Reshaping a minibinder for a bacterial PqqD family protein

The surface this binder covers has two parts: a patch of strands and loops mixing charged and greasy side chains, and a mostly helical stretch near the target's C-terminus that offers leucines, methionines and a tryptophan. The target is a bacterial PqqD family protein, and the binder is a helical minibinder of 78 residues.

Target sequence: MATLDQFPQRDGLYRIMPDAVAVHDRYQDRVRMLDRVASEIWLRADGETSLRDIARDIAVLGNVPIDVMYQTASILAVLMNSEGILYSSNTPETLPYHLQIPQEDQDLDRMLASMVAAGWLNQ

Starting binder: MKAEEVRKIFLGIKDPKLRKKYKKFKEKSGEEELEKIIEKLEKRIKNNEFKSRSFESLAYYIIVQLKDILFLEELLKK

Structure prediction before any mutation:
Amino acid sequence: MATLDQFPQRDGLYRIMPDAVAVHDRYQDRVRMLDRVASEIWLRADGETSLRDIARDIAVLGNVPIDVMYQTASILAVLMNSEGILYSSNTPETLPYHLQIPQEDQDLDRMLASMVAAGWLNQ
Amino acid sequence: MKAEEVRKIFLGIKDPKLRKKYKKFKEKSGEEELEKIIEKLEKRIKNNEFKSRSFESLAYYIIVQLKDILFLEELLKK
């Protein structure tokens, strides 16, 4: 499924909680609470960082053997993809505004401006 | 957790400061303009016009927030 050379992309509004990242699953319209490792992947899934580099960063942070983290990250990317909150691309790309920062730091004017700038809305 | 409660958490609708901000946004923009934006984005989603899943997601969340702004008093009734 996802390979280490693909670029994971967040696809859901999220909030950083004290012990987890909470993600809105817009397809089932519910909140999913990510565990610590899944949260670390989520927070690095900016569409511009390969899963390999994500796993490497987490392995260093957690002092975990890199081969173990490659396996773990691959499994979690598949799981989050099956939940509709993480997608992978073969090419890097910048995510829209609402997926770049936690929901609590966002504002509607910036969301609308992002749509206008992308050509999906007129001013 | 129910969908309505999830939306309230992510939109912060119960925050008094956000209520005031939404009310001001509605007054500044006008209901007709917000309805036009909602209609346009819903049509684009229905017709699969977005080229990326991420921008379709952005449109979805804009629609959700604008609807909450338009029906703010119903959402807050006591």
């Amino acid at each position: 499924m996802a390979t280490l050379d693909q670029f994971p992309q967040r696809d859901g509004l999220y909030r950083i909680m004290p012990d987890a990242v909470a993600v809105h699953d817009r397809y089932q319209d519910r909140v999913r609470m990510l565990d610590r490792v899944a949260s670390e992947i989520w927070l690095r899934a900016d569409g511009e960082t390969s899963l390999r580099d994500i796993a490497r960063d987490i392995a260093v942070l957690g002092n975990v053997p890199i081969d173990v983290m490659y396996q773990t990250a691959s499994i979690l990317a598949v799981l989050m993809n099956s939940e509709g909150i993480l997608y992978s691309s073969n090419t890097p790309e910048t995510l829209p505004y609402h997926l770049q920062i936690p929901q609590e730091d966002q504002d509607l004017d910036r969301m609308l401006a992002s749509m206008v700038a992308a050509g999906w809305l007129n001013q | 957790m129910k969908a309505e409660e999830v939306r309230k958490i992510f939109l912060g609708i119960k925050d008094p400061k956000l209520r005031k901000k939404y009310k001001k946004f509605k007054e500044k923009s006008g209901e007709e303009e917000l309805e036009k934006i909602i209609e346009k984005l819903e049509k684009r989603i229905k017709n699969n016009e977005f080229k990326s899943r991420s921008f379709e997601s952005l449109a979805y969340y804009i629609i959700v927030q604008l609807k909450d702004i338009l029906f703010l008093e119903e959402l807050l009734k006591k």

Every structure and every change in binding described here is a computed prediction, not a measurement. Each round makes one or more swaps in the incumbent, the best design so far, and is judged against it.

Q: The binder's F55, in helix 4, lies against the target's P96, A118 and W120. What does F55Q do?

A: It ranks better and becomes the incumbent. Q55 hydrogen bonds to the target's W120, so this spot may suit a polar partner better than a ring. Farther off, binder D15 gains a salt bridge to target R15, and binder K21 bonds to the backbone of target E104 and Q106.

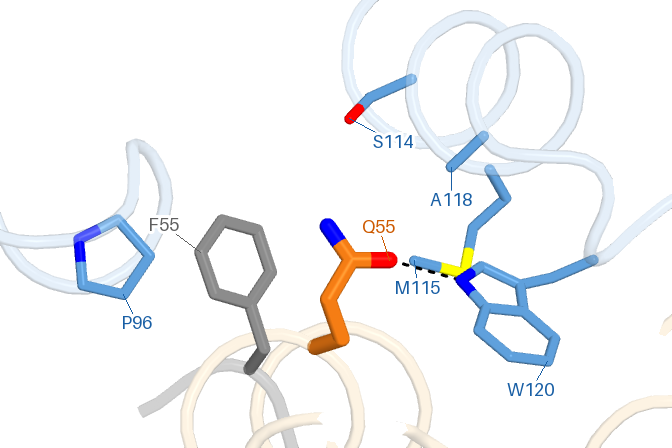
F55Q near the target's P96, A118 and W120, with the old side chain gray, the new one orange and target residues blue. Here and below, any dashes link polar atoms that lie close in one sampled model; the text goes by what most predictions agree on, which may be fewer bonds.

Q: Binder F25, in helix 2, rests on the target's L108 and L112, while binder S57, in helix 4, hydrogen bonds to target H98. How does F25W/S57Y fare?

A: Far worse. No reliable bound arrangement emerges, so there are no new contacts to read. Both swaps add bulk, and either could be crowding the interface.

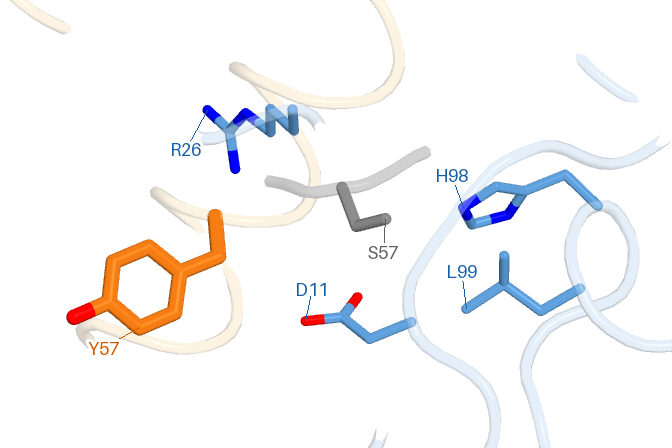
S57Y with the target's D11, R26, H98 and L99.

Q: In helix 2, binder L18 grazes the target's R15, E104 and Q103. In helix 4, Y60 sits against target H24 and R26. What about L18M/Y60L?

A: This is expected to be a much weaker binder. M18 settles against the target's Q103 and E104, L60 keeps only target R26, and binder Y61 loses its hydrogen bond to target H24. Loosening around that histidine may matter, but the swaps cannot be separated.

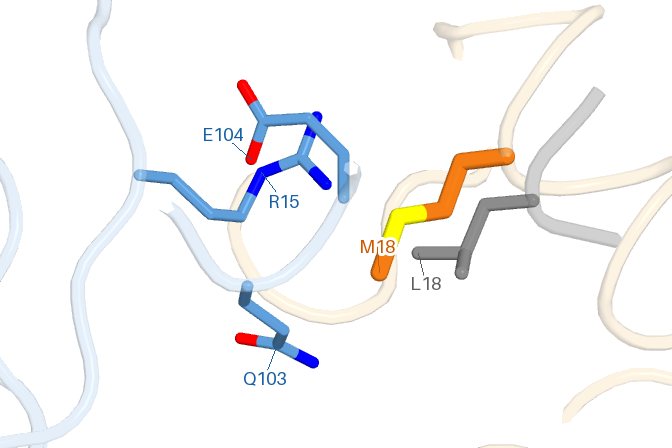
L18M beside the target's R15, Q103 and E104.

Q: F10L/S57H changes the binder's helix 1 ring, which touches target Y14, R15, H24 and V31, along with the serine bonded to target H98. What happens?

A: The variant ranks worse. L10 finds no lasting contact. H57 bonds to the target's D11 and H98, but the backbone of binder L58 lets go of H98. Leucine may be too small to replace the ring, though either swap could be responsible.

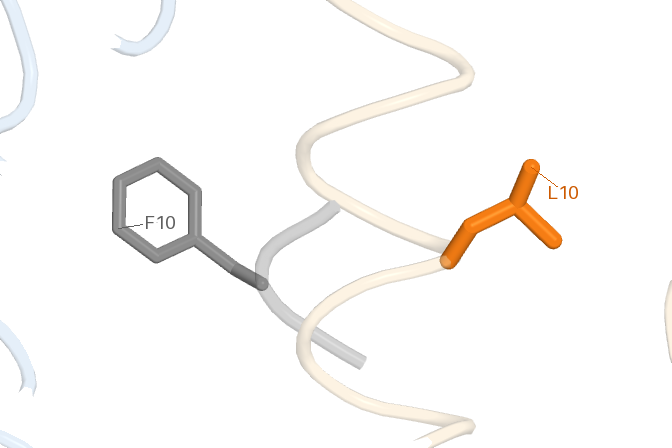
F10L on the binder.

Q: Binder L18 only brushes the target's R15, Q103 and E104, and I69, in helix 4, only brushes target L108. How does L18E/I69N rank?

A: Far below the incumbent. Neither new residue makes much contact, and the binder's D15, K21 and Y22 lose polar links to target R15, E104 and Q103, respectively. An acid near the target's E104 may unsettle this region.

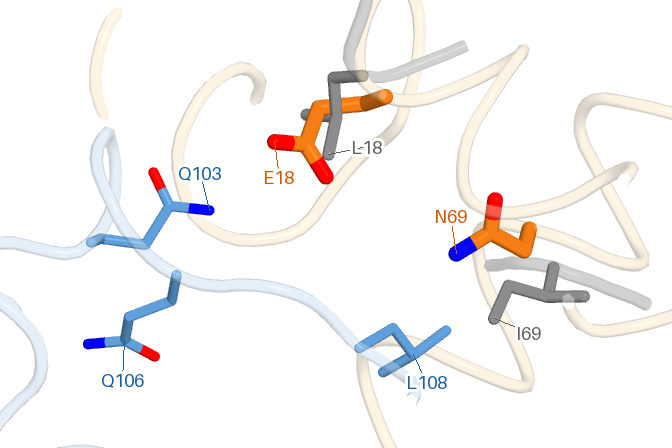
L18E/I69N with the target's Q103, Q106 and L108.

Q: D15R/L18K makes two binder residues positive: the loop aspartate paired with target R15, and the leucine at the edge of target R15, Q103 and E104. What follows?

A: The design ranks far worse, and no dependable pose is found. Placing arginine opposite arginine plausibly turns attraction into repulsion, though losing the leucine may hurt too.

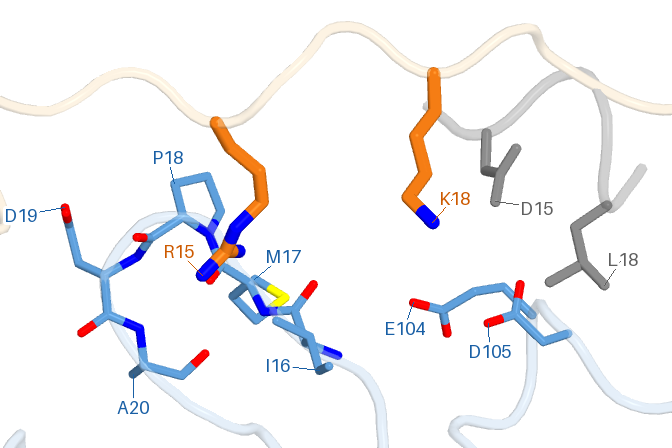
D15R/L18K near the target's M17, D19, E104 and D105.

Q: Binder A3, in helix 1, has no regular contact with the target, and K40, in helix 3, leans on target L121. What does A3W/K40Y bring?

A: A binder expected to be weaker. W3 reaches the target's H24, D29 and V31, and Y40 adds a bond to the backbone of target W120. Yet binder D15 and K21 lose their polar links, so the new contacts may come at the price of a shifted fit.

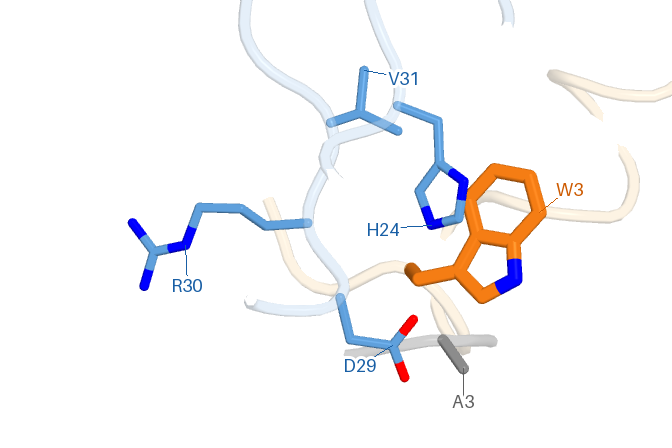
A3W with the target's H24, D29, R30 and V31.

Q: What does L18F do alone, at the binder position that skims target R15, Q103 and E104?

A: It ranks far worse. F18 hardly reaches the target's E104, and binder D15, K21 and Y22 again lose polar links. With this swap isolated, position 18 clearly matters to the prediction, perhaps because its shape helps seat its neighbors.

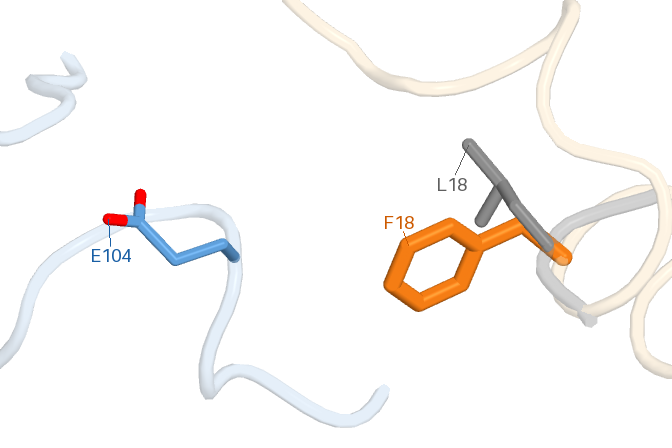
L18F next to the target's E104.

Q: S57A removes the binder hydroxyl that bonds to target H98. How does that play out?

A: Much weaker binding is expected. Alanine scarcely meets the histidine, and the backbone bond from binder L58 to it also disappears. Together with the tyrosine and histidine variants, this suggests the site wants something both small and polar.

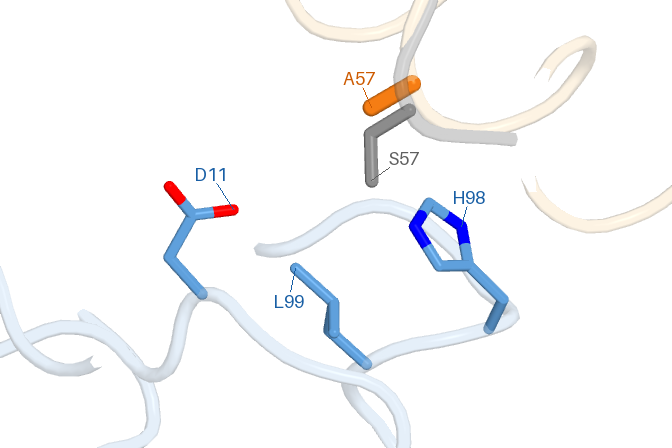
S57A with the target's D11, H98 and L99.

Q: Binder I13, in helix 1, makes no consistent contact. Y61, in helix 4, touches target G12, L13, H24 and H98, with a hydrogen bond to H24. What about I13T/Y61Q?

A: The pair ranks better and takes over as incumbent. T13 bonds to the target's R15 and touches M17, while Q61 stays against target L13 and H98 and bonds to Q106. Binder S57 gives up target H98, but the backbone of binder S54 picks it up. Either new polar side chain, or both, could account for the gain.

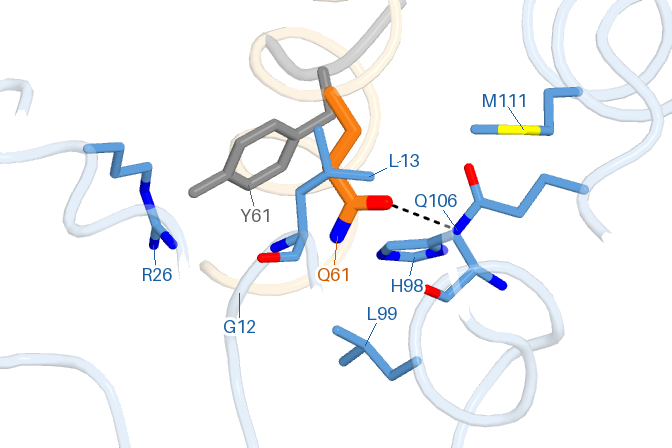
Y61Q among the target's L13, H98, Q106 and M111.

Q: Binder K40 lies on the target's L121, and Y60 now touches just target R26. What does K40T/Y60W change?

A: The ranking stays about level, so the incumbent remains. T40 and W60 keep the same partners, suggesting some freedom at both positions. A new salt bridge from binder R7 to target D29 brings no net gain.

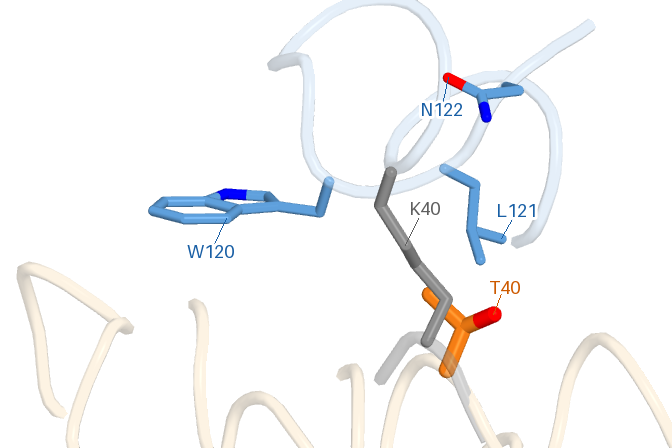
K40T by the target's W120, L121 and N122.

Q: Binder K28, in helix 2, forms a salt bridge with target D109, and Y60 rests on target R26. How does K28R/Y60W compare?

A: It is roughly a tie, and the incumbent stays. R28 keeps the salt bridge and W60 keeps its arginine partner, probably because each swap preserves the relevant chemistry.

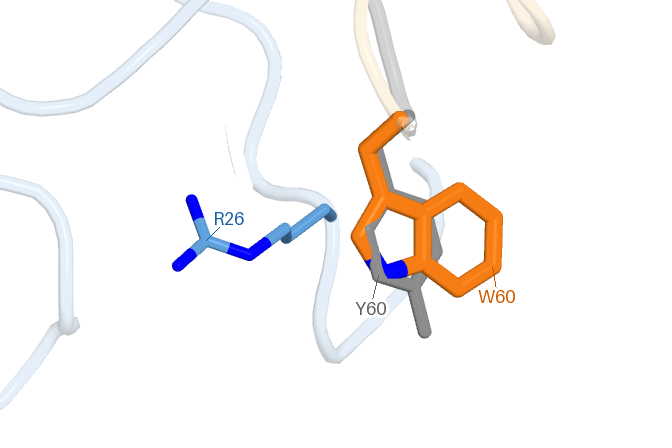
Y60W beside the target's R26.

Q: In the binder's helix 4, L58 nestles against target H98, M111 and M115. Q65 touches target L13, Q103 and L108 and bonds to Q106. What comes of L58R/Q65Y?

A: A design that ranks far worse. R58 leaves the methionines and links to the target's Q9 and E93, while Y65 lacks the bond to target Q106. A charge is probably a poor match for the greasy patch, although the tyrosine may share the blame.

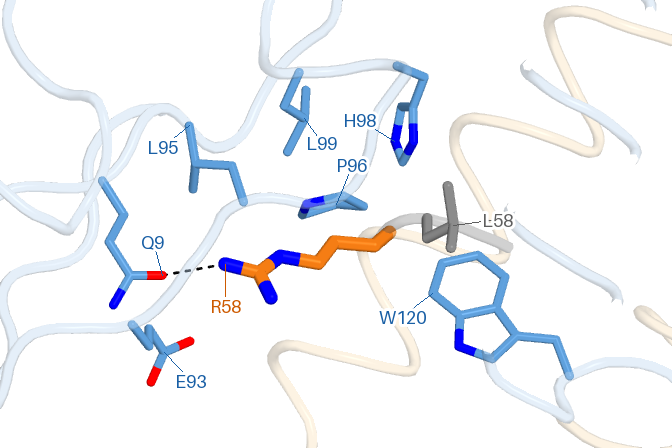
L58R with the target's Q9, E93, P96, L99 and W120.

Q: Binder A59, in helix 4, just reaches the target's M115. What does A59E do?

A: It is expected to bind more weakly. E59 presses on that methionine, and binder F50 loses both target M115 and W120. The acid seems to intrude on a nonpolar cluster, and a new salt bridge from binder E56 to target R26 does not compensate.

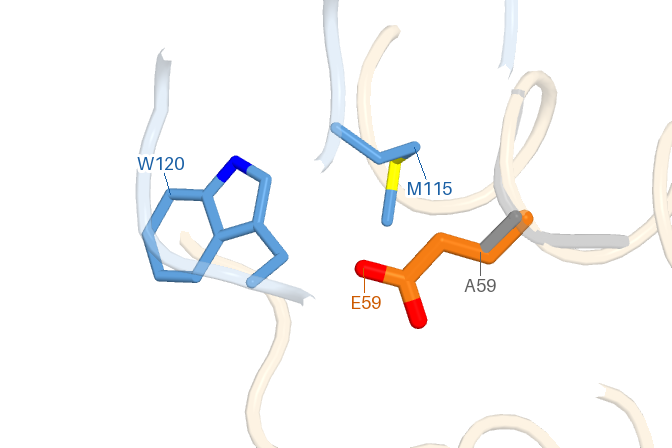
A59E near the target's M115 and W120.

Q: The backbone of binder A3 now bonds to target D29, and L18 still skims target R15, Q103 and E104. Where does A3Q/L18I land?

A: About even with the incumbent, which stays. Q3 bonds to the backbone of target V31, and I18 sits more closely against leucine's partners. Isoleucine may be tolerated because it is also branched, nonpolar and the same size.

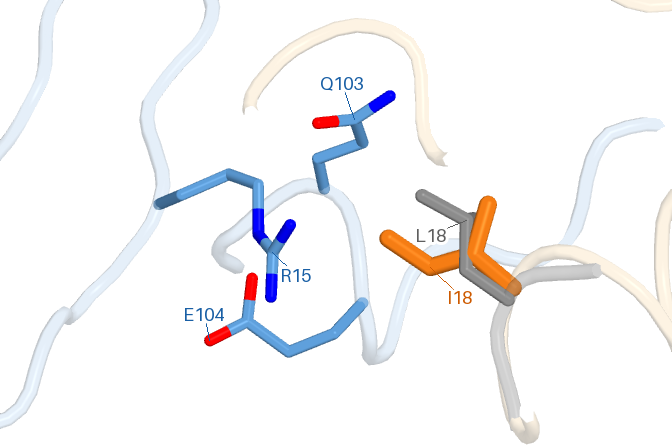
L18I with the target's R15, Q103 and E104.

Q: Binder D15 pairs with target R15, and K21, in helix 2, bonds to the backbone of target Q103 and Q106. What about D15E/K21R?

A: It ranks about the same and is not kept. E15 loses the salt bridge and approaches the like-charged target E104, while R21 bonds to that glutamate's backbone. The contacts do not explain why this costs so little.

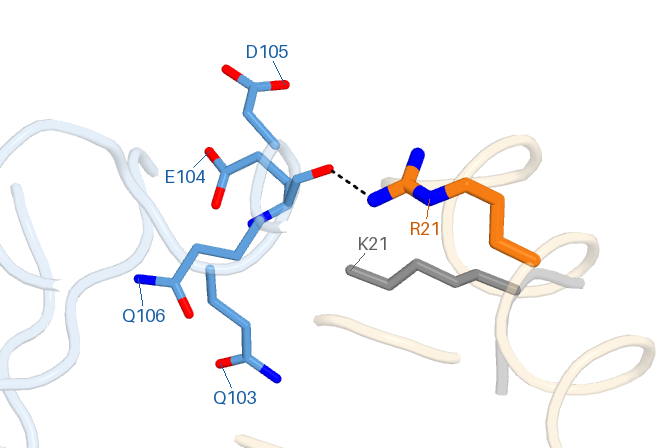
K21R beside the target's Q103, E104, D105 and Q106.

The best design overall carries I13T/F55Q/Y61Q. It ranks far better than the start, and its interface is predicted with confidence.

Final binder: MKAEEVRKIFLGTKDPKLRKKYKKFKEKSGEEELEKIIEKLEKRIKNNEFKSRSQESLAYQIIVQLKDILFLEELLKK

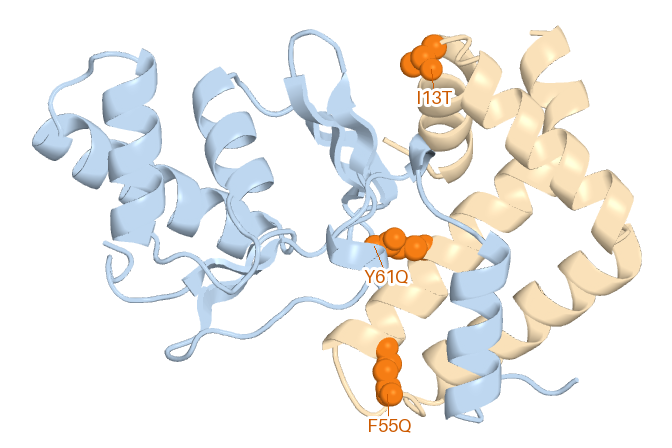
The final complex, with the target pale blue, the binder pale orange and the changed side chains as orange spheres.

The predictions favor nonpolar cover for the target's L108, M111, L112, M115, W120 and L121, supplied by binder F25, I37, L41, F50, L58 and I62, though several of these were never varied. Binder F10 holds the other patch, at target R15 and V31.

Around that cover, they favor neutral polar side chains on the binder: glutamine at 55, threonine at 13 together with glutamine at 61, and serine at 57, which finally bonds to target D11. An acid at binder position 15 and bases at 21 and 28 complement the target, while 18 does best with leucine or isoleucine. Position 60 accepts tyrosine or tryptophan.

On the binder, the predictions argue against phenylalanine at 18, alanine at 57 and glutamate at 59. Less certainly, since they came in pairs, they also discourage arginine at 15 or 58, charges at 18, bulk at 57 and a smaller side chain at 10.